Redesigning an antibody Fv against the translation inhibitor RaiA

The target is the ribosome-associated translation inhibitor RaiA from an Acidobacteriota bacterium, possibly one domain of it.

Target sequence: MRLLLTGRQVEITSTLRRLVDARLAKLERRLGDALMSVQVVLSKEKNRFVAEIVTHARQDHILTGVGTAASWSASLTGAVKKVLQQAETVKGKWQQRKRSATSVRNLPPAVQVRAPRTRRRA

Starting antibody Fv, heavy chain (H:) and light chain (L:), each numbered sequentially from its first residue: VH: QVQLQESGPGLVKPSETLSLTCAVSGYSVSDVMALGWIRQPPGKGLEWIGSIYPLGSTNYNPSLKSRVTISVDTSKNQFSLKLSSVTAADTAVYYCAGREYGYLLFGNWGQGTLVTVSS VL: QSVLTQPPSVSAAPGQKVTISCSGSSSNIGSNFVSWYQQLPGTAPKRLIYDNNRRPSGIPDRFSGSKSGTSATLGITGLQTGDEADYYCGTLDSDNRTVFGGGTKLEIK

Folding the sequences together gives this model.
């Protein structure tokens, strides 16, 4: 996956980069090959730590989340949580499309005349 | 000092394509969280049209999505709106706007340009 | 029909106080921070409040914001004739689309 990590008046230390990588790992597992790119922007204003994540998934799905908190850990966790919620919705749409195509194959015997007709994609 | 300025035809015929450009000064169009277009029919409220992110991904208002294209020209420090197949319902003041880092919604707005759709 | 509901208008005398409500749902205001915009006649919207209750630099503290559940409120004290404007709330929905309230016209007597 392509990652762009930007600090707006924030030094991206190795510790902070590692925290970002750890927080993104669950997203990578959930989307797998569907995950095309991720942009993470970190900004800070006194005690306001802002993490924004913009994720590009296959079929042009854009998943975004903003976390604002008093620490990088909390703000990143909040941002990832919102992206993961959207990732689950997108996966549900892919699963629903798959079930629709499969349900044509699984019609009741009275409707399925055992003909050569195959499952159609939705 | 950040400035956004809309430009384009103020009169568009029905069924044609509305095309606007936003010129940006004071920062690079690639150094923002998002760029967007918002419109306001005369006497009515604000309607978000869509946003474009630095890596080129777009998010559009679903009521307009089939007719909208937002794009960025980094060499000119501009971004644009195309809205196809316009009708009188598309008559509005059109704003370009920038969403700076650390903010959830737009903070830098152009002055707005009225586009009238009339035969 | 706006996704977020605001009263069409409010009015008060100079020096008084008003509040402007903004009602949404769990999928927008309930999940995301709220911003408020002032639109003076003939001008572009100007951000007054972000992150529910924070003021950008240059916005006087007589403007305030709050959020509770799925509702947000803009408060304005010490009303001045220059406050006569349209006020909009805004946030993101669950698909990260920007949604605005229908606007509230503040009239100063």
């Amino acid at each position: 996956m392509r990652l762009l990590l930007t600090g707006r008046q924030v030094e991206i230390t190795s510790t902070l980069r590692r925290l970002v990588d750890a927080r993104l790992a669950k997203l990578e597992r959930r989307l797998g090959d569907a995950l095309m790119s991720v942009q993470v922007v970190l900004s800070k204003e006194k005690n306001r730590f802002v993490a924004e994540i913009v994720t590009h998934a296959r079929q042009d799905h854009i998943l975004t989340g903003v976390g604002t908190a008093a620490s990088w850990s909390a703000s990143l966790t909040g941002a990832v949580k919102k992206v993961l919620q959207q990732a689950e919705t997108v996966k549900g749409k892919w699963q629903q499309r798959k079930r629709s195509a499969t349900s044509v194959r699984n019609l009741p015997p009275a409707v399925q005349v055992r003909a050569p007709r195959t499952r159609r994609r939705a | 000092q950040v400035q956004l300025q809309e430009s384009g035809p103020g009169l568009v015929k029905p069924s044609e394509t509305l095309s606007l450009t936003c010129a940006v000064s004071g920062y690079s169009v690639s150094d923002v969280m998002a760029l967007g277009w918002i419109r306001q029919p005369p006497g009515k409220g604000l309607e978000w049209i869509g946003s474009i992110y630095p890596l080129g991904s777009t998010n559009y208002n679903p009521s307009l999505k089939s007719r909208v294209t937002i794009s960025v020209d980094t060499s000119k420090n501009q971004f644009s709106l195309k809205l196809s197949s316009v009708t009188a319902a598309d008559t509005a003041v059109y704003y370009c706007a920038g969403r700076e880092y650390g903010y959830l919604l737009f903070g830098n707005w152009g002055q707005g340009t009225l586009v009238t759709v009339s035969s | 029909q706006s996704v977020l509901t605001q009263p069409p208008s409010v009015s008060a005398a100079p020096g008084q106080k008003v509040t402007i409500s903004c009602s949404g749902s769990s999928s927008n205001i309930g999940s995301n921070f709220v911003s408020w915009y002032q639109q003076l006649p003939g001008t572009a919207p100007k951000r007054l409040i972000y992150d529910n209750n924070r003021r950008p630099s240059g916005i006087p503290d007589r403007f305030s914001g709050s959020k509770s559940g799925t509702s947000a409120t803009l408060g304005i004290t010490g009303l001045q004739t220059g406050d006569e404007a349209d006020y909009y709330c805004g946030t993101l929905d669950s698909d990260n689309r920007t949604v605005f309230g229908g606007g509230t016209k503040l009239e100063i007597k």

Structures and outcomes alike are computed: a prediction model, not a laboratory assay, judges every change, and whether any of these designs really binds is unknown.

The first round combines three mutations: H:tyrosine 53 to valine in CDR-H2, L:tyrosine 50 to histidine in the light-chain framework, and L:aspartate 51 to tyrosine in CDR-L2. As far as binding the target goes, the combination is predicted to be strongly detrimental, so the parent sequence stays as it was. In the parent, H:Tyr53 packs against the target's Val54, L:Tyr50 hydrogen-bonds to the target's Glu45 and lies against its Arg48, and L:Asp51 forms a salt bridge with that same arginine. For the mutant, the model finds no placement it trusts, so the new side chains have no reliable contacts to describe. Losing the negative charge of L:Asp51 opposite Arg48 probably contributes, although the three changes can't be separated.

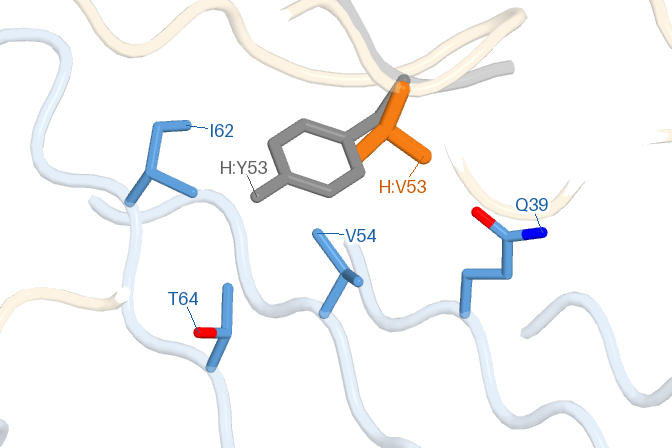
H:tyrosine 53 to valine, laid onto the parent's pose near the target's Gln39, Val54, Ile62 and Thr64, with the old side chain in gray, the new one in orange and the target's residues in blue. Here and below, any dashes link polar atoms that lie close in one sampled model; the text counts only contacts that most of the models share.

The next round makes H:methionine 33 to aspartate in CDR-H1, L:serine 31 to leucine in CDR-L1, and L:asparagine 96 to phenylalanine in CDR-L3. Honestly, the triple mutant looks like a large step backward in the predictions, and none of it is kept. H:Met33 normally packs on the target's Val41 and Glu52. L:Ser31 uses its backbone to hydrogen-bond to Lys82, and L:Asn96 hydrogen-bonds to both the backbone and the side chain of Thr64. The mutant again has no dependable docked arrangement. A likely factor is H:Asp33, which would put a negative charge where a hydrophobic side chain had been resting beside the acidic Glu52.

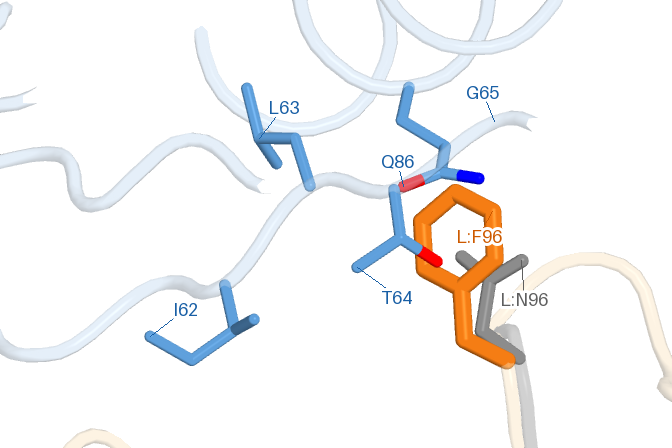
L:asparagine 96 to phenylalanine, laid onto the parent's pose near the target's Ile62, Leu63, Thr64, Gly65 and Gln86.

Now the heavy chain alone changes: H:tyrosine 53 to proline in CDR-H2, with H:tyrosine 101 to phenylalanine and H:glycine 102 to alanine in CDR-H3. Predicted affinity of the binder for the target, with the parent sequence as reference, decreases sharply. The parent carries on unchanged. There, H:Tyr101 packs on the target's Arg8 and Val41, while H:Gly102 hydrogen-bonds through its backbone to Arg48. No credible complex emerges for the mutant. Proline, like the valine tried earlier, takes the aromatic ring of H:Tyr53 away from Val54, which may be part of the cost; how much the two CDR-H3 changes add is unknown.

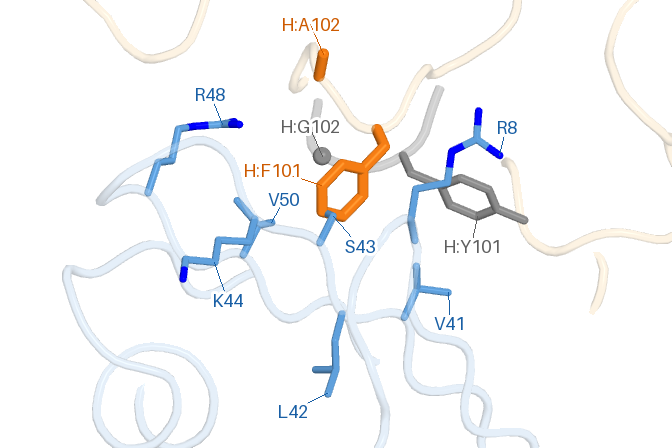
H:tyrosine 101 to phenylalanine and H:glycine 102 to alanine, laid onto the parent's pose near the target's Arg8, Val41, Arg48 and Val50.

The following round has four mutations: H:proline 54 to leucine in CDR-H2, H:glycine 102 to tryptophan in CDR-H3, L:asparagine 32 to aspartate in CDR-L1, and L:tyrosine 50 to glutamine in the framework. Under this set, binding to the target is predicted to be far worse, and the parent is retained. H:Pro54 had packed on the target's Gln39, and L:Asn32 had hydrogen-bonded to Lys82. Aspartate at L:32 ought to suit a lysine on charge alone, yet the complex as a whole is not modelled with confidence. One suspect is H:Trp102, a very large side chain at a position where glycine has none and contributes through its backbone.

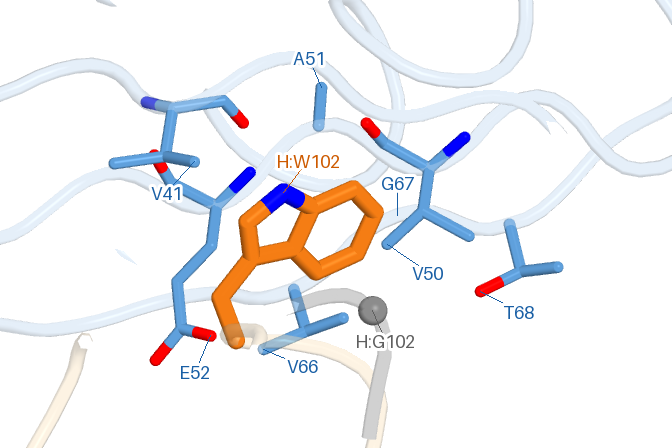
H:glycine 102 to tryptophan, laid onto the parent's pose near the target's Val41, Val50, Glu52 and Val66.

Next come H:aspartate 31 to serine in CDR-H1, H:threonine 58 to valine in CDR-H2, H:glycine 102 to aspartate in CDR-H3, and L:aspartate 51 to isoleucine in CDR-L2. Our calculations indicate that this combination strongly disfavors complex formation with the target, so it is set aside. The parent's H:Asp31 makes a salt bridge with the target's Arg8, just as L:Asp51 does with Arg48, whereas H:Thr58 only grazes Ile62. The mutant's position on the target can't be trusted. Removing both acidic partners at once leaves two target arginines without those salt bridges, a reasonable explanation for much of the predicted loss.

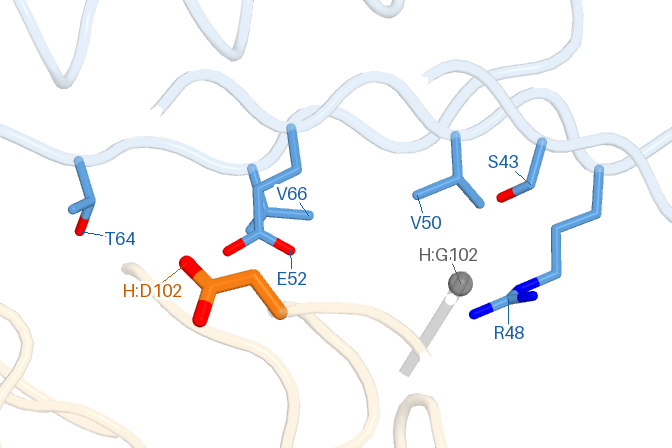
H:glycine 102 to aspartate, laid onto the parent's pose near the target's Ser43, Arg48, Val50 and Glu52.

This round brings H:tyrosine 53 to leucine in CDR-H2, H:tyrosine 103 to serine in CDR-H3, L:serine 31 to leucine in CDR-L1, and L:arginine 54 to lysine in CDR-L2. With these four mutations, binding comes out far weaker than for the parent sequence in the predictions, and the parent remains. H:Tyr103 has only a marginal contact with the target's Arg48. L:Arg54 packs on Arg48 despite their matching positive charges, and lysine would keep that charge. Nothing here is an obvious disaster, but the model has no confidence in how the mutant docks, and the parent's contacts don't show which change matters most.

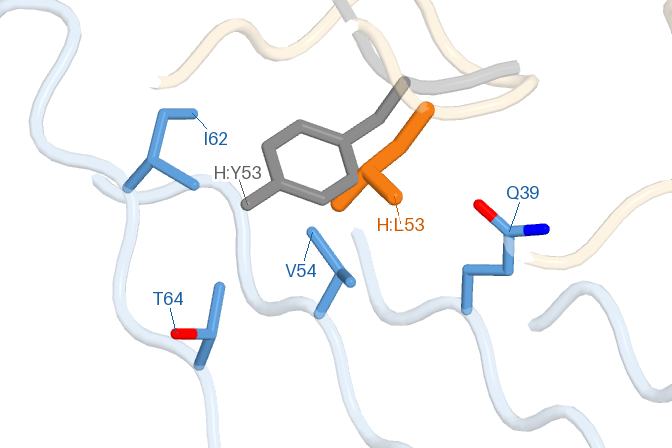
H:tyrosine 53 to leucine near the target's Gln39, Val54, Ile62 and Thr64.

Three mutations follow: H:aspartate 31 to glycine in CDR-H1, H:glycine 102 to tryptophan in CDR-H3, and L:phenylalanine 33 to tyrosine in CDR-L1. As far as binding the target goes, this set is predicted to be heavily detrimental, and the parent sequence is still the one to build on. L:Phe33 packs on the target's Thr68 in the parent, and tyrosine would keep an aromatic ring there. H:Gly31, by contrast, has no side chain with which to replace the salt bridge to Arg8, so lost charge pairing is a plausible contributor. H:Trp102 is present too, and with no reliable pose the blame can't be divided.

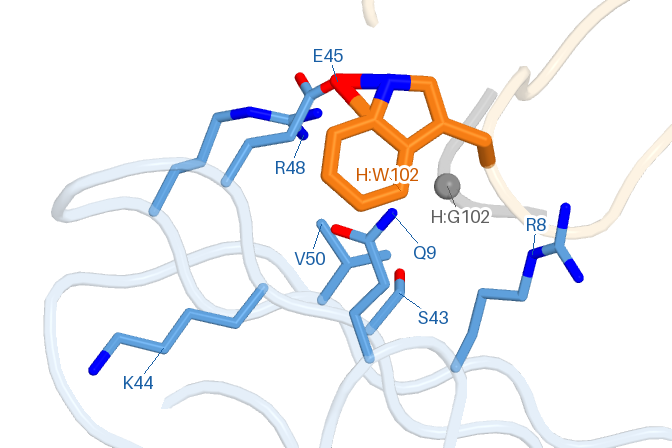
H:glycine 102 to tryptophan near the target's Arg8, Ser43, Glu45 and Arg48.

The next set lies entirely in the heavy chain: H:valine 32 to phenylalanine in CDR-H1, H:proline 54 to glycine and H:serine 57 to isoleucine in CDR-H2, and H:tyrosine 101 to valine in CDR-H3. Honestly, the quadruple mutant looks like a large improvement in the predictions, and all four mutations are carried forward as the new parent sequence. The antibody shifts on the target. H:Ile57 now packs on His56 as well as the Ile62 that serine touched, and H:Gly54 replaces proline's packing on Gln39 with a backbone hydrogen bond to it. H:Val101 keeps Val41 but gives up Arg8, while H:Phe32 merely brushes Arg8. Elsewhere, the backbones of H:Ser30 and H:Asp31 gain hydrogen bonds to Arg8, and H:Met33 reaches Val54. There are losses too: H:Gly102 to Arg48, H:Leu104 to Val66, and L:Asn32 to Lys82. The larger hydrophobic surface at H:57 probably helps, but the four mutations share the credit.

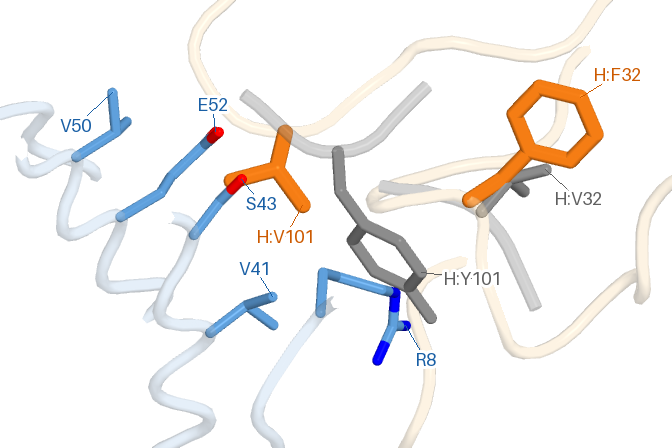
H:tyrosine 101 to valine and H:valine 32 to phenylalanine near the target's Arg8, Val41, Val50 and Glu52.

Against this new parent come H:aspartate 31 to glutamate in CDR-H1, H:leucine 55 to histidine in CDR-H2, and H:valine 101 to alanine in CDR-H3. Predicted affinity of the binder for the target, with the parent sequence as reference, decreases greatly, and the mutations are dropped. This time there are contacts to compare. Glutamate keeps the negative charge of aspartate but is one carbon longer, and it loses both the salt bridge and the backbone hydrogen bond to the target's Arg8. H:His55 exchanges Arg2 and Leu4 for Ser37 and Val38, while keeping Gln39. H:Ala101 still packs on Val41. The weakened hold on Arg8 is the likeliest single reason, though the pose also shifts.

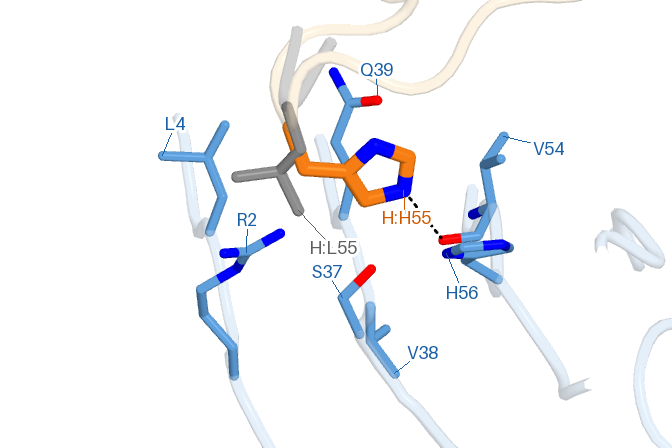
H:leucine 55 to histidine near the target's Arg2, Leu4, Ser37, Val38 and Gln39.

The round after that tries H:methionine 33 to serine in CDR-H1, H:valine 101 to proline in CDR-H3, and L:asparagine 96 to alanine in CDR-L3. Under these mutations, binding to the target is predicted to be far worse, so the parent is untouched. In it, H:Met33 packs on the target's Val41, Glu52 and Val54. L:Asn96 hydrogen-bonds to the backbone of Ile62 and to Thr64 and Gln86. Alanine has no polar group in its side chain with which to make those bonds, which probably hurts. The model can't place the mutant convincingly, so the shares of the other two changes stay unknown.

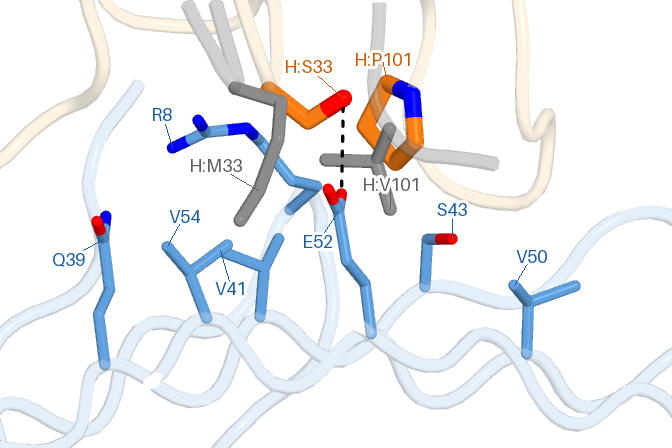
H:valine 101 to proline and H:methionine 33 to serine near the target's Arg8, Val41, Glu52 and Val54.

Four mutations come next: H:serine 30 to aspartate in CDR-H1, H:leucine 55 to tyrosine in CDR-H2, H:tyrosine 103 to phenylalanine in CDR-H3, and L:serine 31 to isoleucine in CDR-L1. Our calculations indicate that the set strongly disfavors complex formation with the target, and the parent is kept. H:Leu55 there packs on the target's Arg2, Leu4 and Gln39; H:Ser30 and L:Ser31 hydrogen-bond through their backbones to Arg8 and Lys82. An acid at H:30 might even be expected to suit Arg8. No well-defined complex is predicted, and the contacts don't explain why.

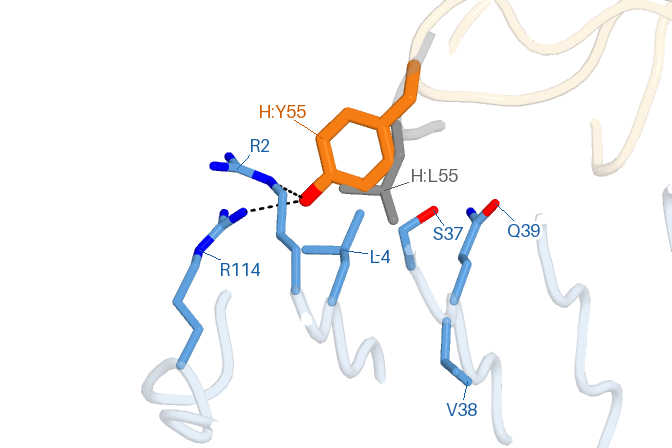
H:leucine 55 to tyrosine near the target's Arg2, Leu4, Ser37 and Gln39.

This round pairs H:serine 30 to glutamine in CDR-H1 and H:isoleucine 57 to methionine in CDR-H2 with L:serine 31 to tryptophan in CDR-L1. With these mutations, binding comes out stronger than for the parent sequence in the predictions, a plain gain, and all three are carried forward. L:Trp31 keeps the backbone hydrogen bond to the target's Lys82 and adds packing on Lys82, Gln85 and Gln86. H:Met57 holds His56 and Ile62 and gains Val54. H:Gln30 loses its steady contact with Arg8, but H:Tyr27 now hydrogen-bonds to and packs on that arginine, and H:Gly102 regains its backbone bond to Arg48. H:Met33 gives up Val54, H:Gly54 its bond to Gln39, and H:Asn59 its packing on Ile62. The broad aromatic surface of tryptophan likely contributes, although no mutation is isolated.

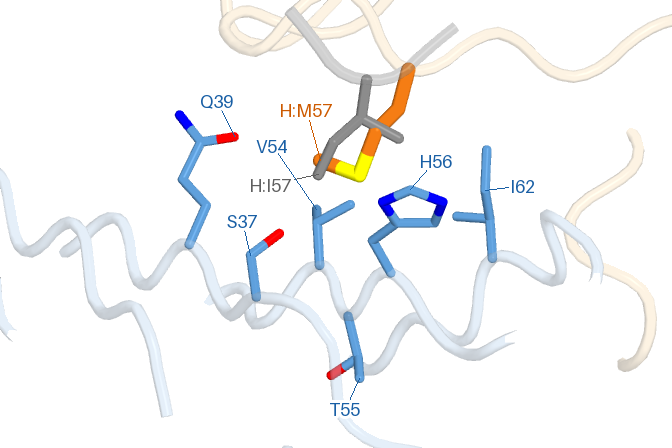
H:isoleucine 57 to methionine near the target's Gln39, Val54, His56 and Ile62.

The updated parent now receives H:leucine 35 to glycine in CDR-H1, H:methionine 57 to phenylalanine in CDR-H2, H:valine 101 to proline in CDR-H3, and L:tryptophan 31 back to serine in CDR-L1. As far as binding the target goes, this combination is predicted to be severely detrimental, and it is discarded. H:Leu35 has no steady contact with the target, so its part is unclear. H:Val101 packs on Arg8 and Val41 in this parent. Returning L:31 to serine gives up the large surface over Lys82, Gln85 and Gln86, a probable cost, but the lack of a trustworthy pose hides the rest.

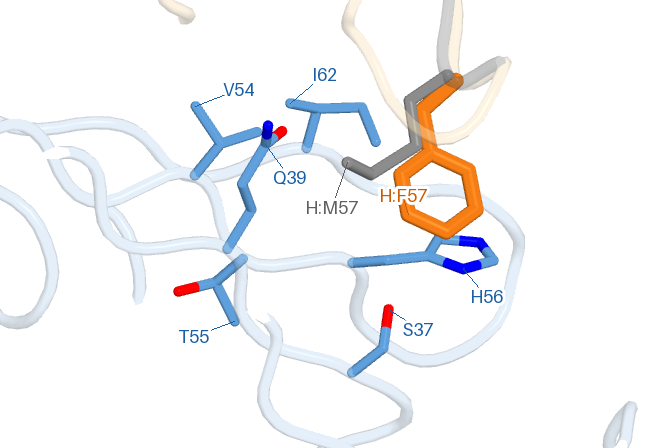
H:methionine 57 to phenylalanine near the target's Gln39, Val54, His56 and Ile62.

Three more mutations are H:aspartate 31 to asparagine in CDR-H1, H:leucine 55 to arginine in CDR-H2, and L:tryptophan 31 to phenylalanine in CDR-L1. Honestly, the triple mutant looks like a step backward in the predictions, a plain one, and the parent stands. L:Phe31 preserves every contact that tryptophan made. H:Asn31 still hydrogen-bonds to the target's Arg8, but without a charge it can't form the salt bridge. H:Arg55 loses Leu4 and Gln39 and comes close to Arg2, so repulsion between like charges is a likely penalty. H:Tyr27 also lets go of Arg8 and H:Met57 of Val54, while H:Tyr53 gains Thr64.

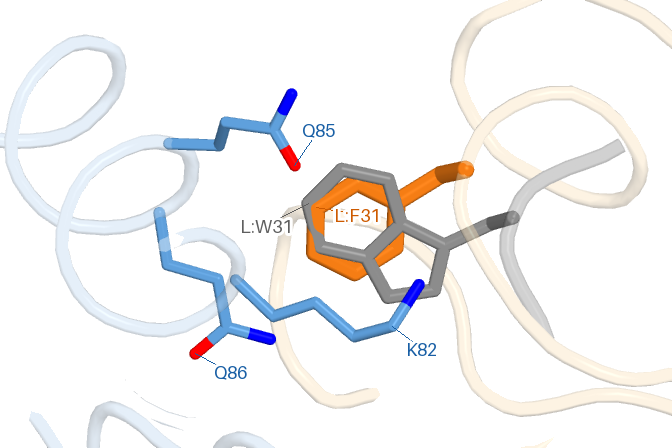
L:tryptophan 31 to phenylalanine near the target's Lys82, Gln85 and Gln86.

Another round joins H:tyrosine 27 to aspartate in CDR-H1, H:valine 101 to tyrosine in CDR-H3, and L:phenylalanine 33 to tyrosine in CDR-L1. Predicted affinity of the binder for the target, with the parent sequence as reference, is maintained, and the parent is not replaced. H:Asp27 loses all steady contact with the target's Arg8. H:Tyr101 packs on Arg8 and Val41 just as valine does. L:Tyr33 keeps Thr68, adds Val66, and hydrogen-bonds to the backbone of Thr68; H:Met33 also gains Val54. The new contacts may offset the loss at H:27, which would account for the even result.

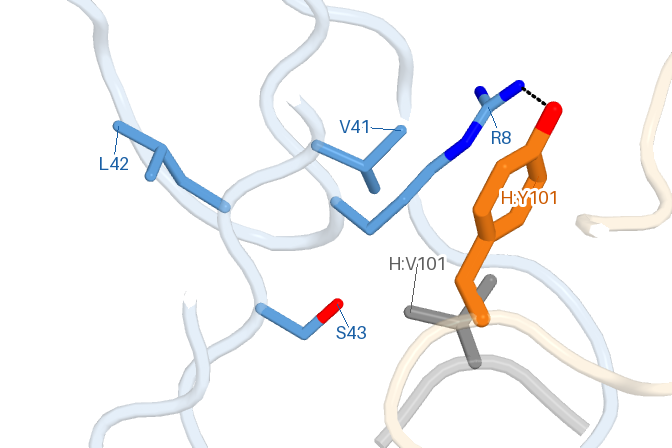
H:valine 101 to tyrosine near the target's Arg8, Val41, Leu42 and Ser43.

The best design overall is therefore the parent of this last round. It differs from the start by H:Gln30, H:Phe32, H:Gly54, H:Met57, H:Val101 and L:Trp31, and it is predicted to bind far better than the starting antibody.

Final sequence: VH: QVQLQESGPGLVKPSETLSLTCAVSGYSVQDFMALGWIRQPPGKGLEWIGSIYGLGMTNYNPSLKSRVTISVDTSKNQFSLKLSSVTAADTAVYYCAGREVGYLLFGNWGQGTLVTVSS VL: QSVLTQPPSVSAAPGQKVTISCSGSSSNIGWNFVSWYQQLPGTAPKRLIYDNNRRPSGIPDRFSGSKSGTSATLGITGLQTGDEADYYCGTLDSDNRTVFGGGTKLEIK

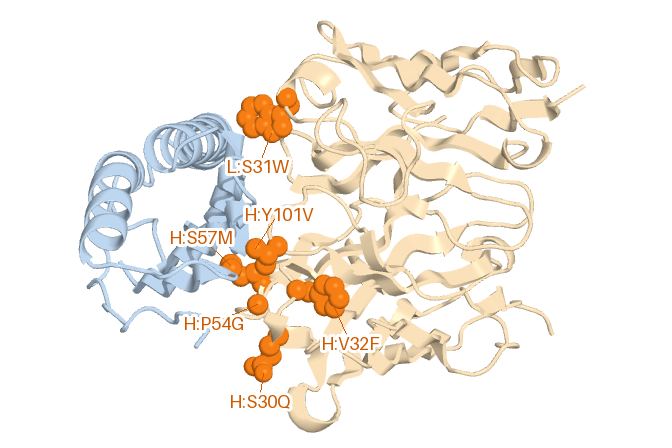
The whole final complex, with the target in pale blue, the binder in pale orange, and the side chains that differ from the start as orange spheres.

What does this target want from a binder? Every round mixed several mutations, so the predictions favor the following choices without proving any one of them. Arg8 and Arg48 call for acids at H:31 and L:51. Serine, glycine, glutamate and asparagine at H:31 all appear in losing rounds, as do tyrosine and isoleucine at L:51. H:Arg99 answers Glu52 with a salt bridge, though it was never varied.

The hydrophobic patch around Val41, Val54 and Ile62 favors H:Met33, H:Tyr53 and a sizeable, flexible aliphatic side chain at H:57, where isoleucine and then methionine arrive with gains. Near Leu4 and Gln39, H:Leu55 is the safest choice; histidine, tyrosine and arginine there all accompany losses, and a positive charge near Arg2 looks especially unwise. H:101 accepts valine or tyrosine, while proline fails in both rounds that include it.

On the helix bearing Lys82, Gln85 and Gln86, a broad aromatic at L:31 looks best. Phenylalanine keeps tryptophan's contacts, but its own effect is unresolved, and leucine and isoleucine appear only in losing rounds. L:Asn96 should keep its polar side chain for Ile62, Thr64 and Gln86. H:Gly102 is best left alone, since alanine, aspartate and tryptophan all feature in large predicted losses. L:33 needs an aromatic ring, with tyrosine a possible alternative to phenylalanine.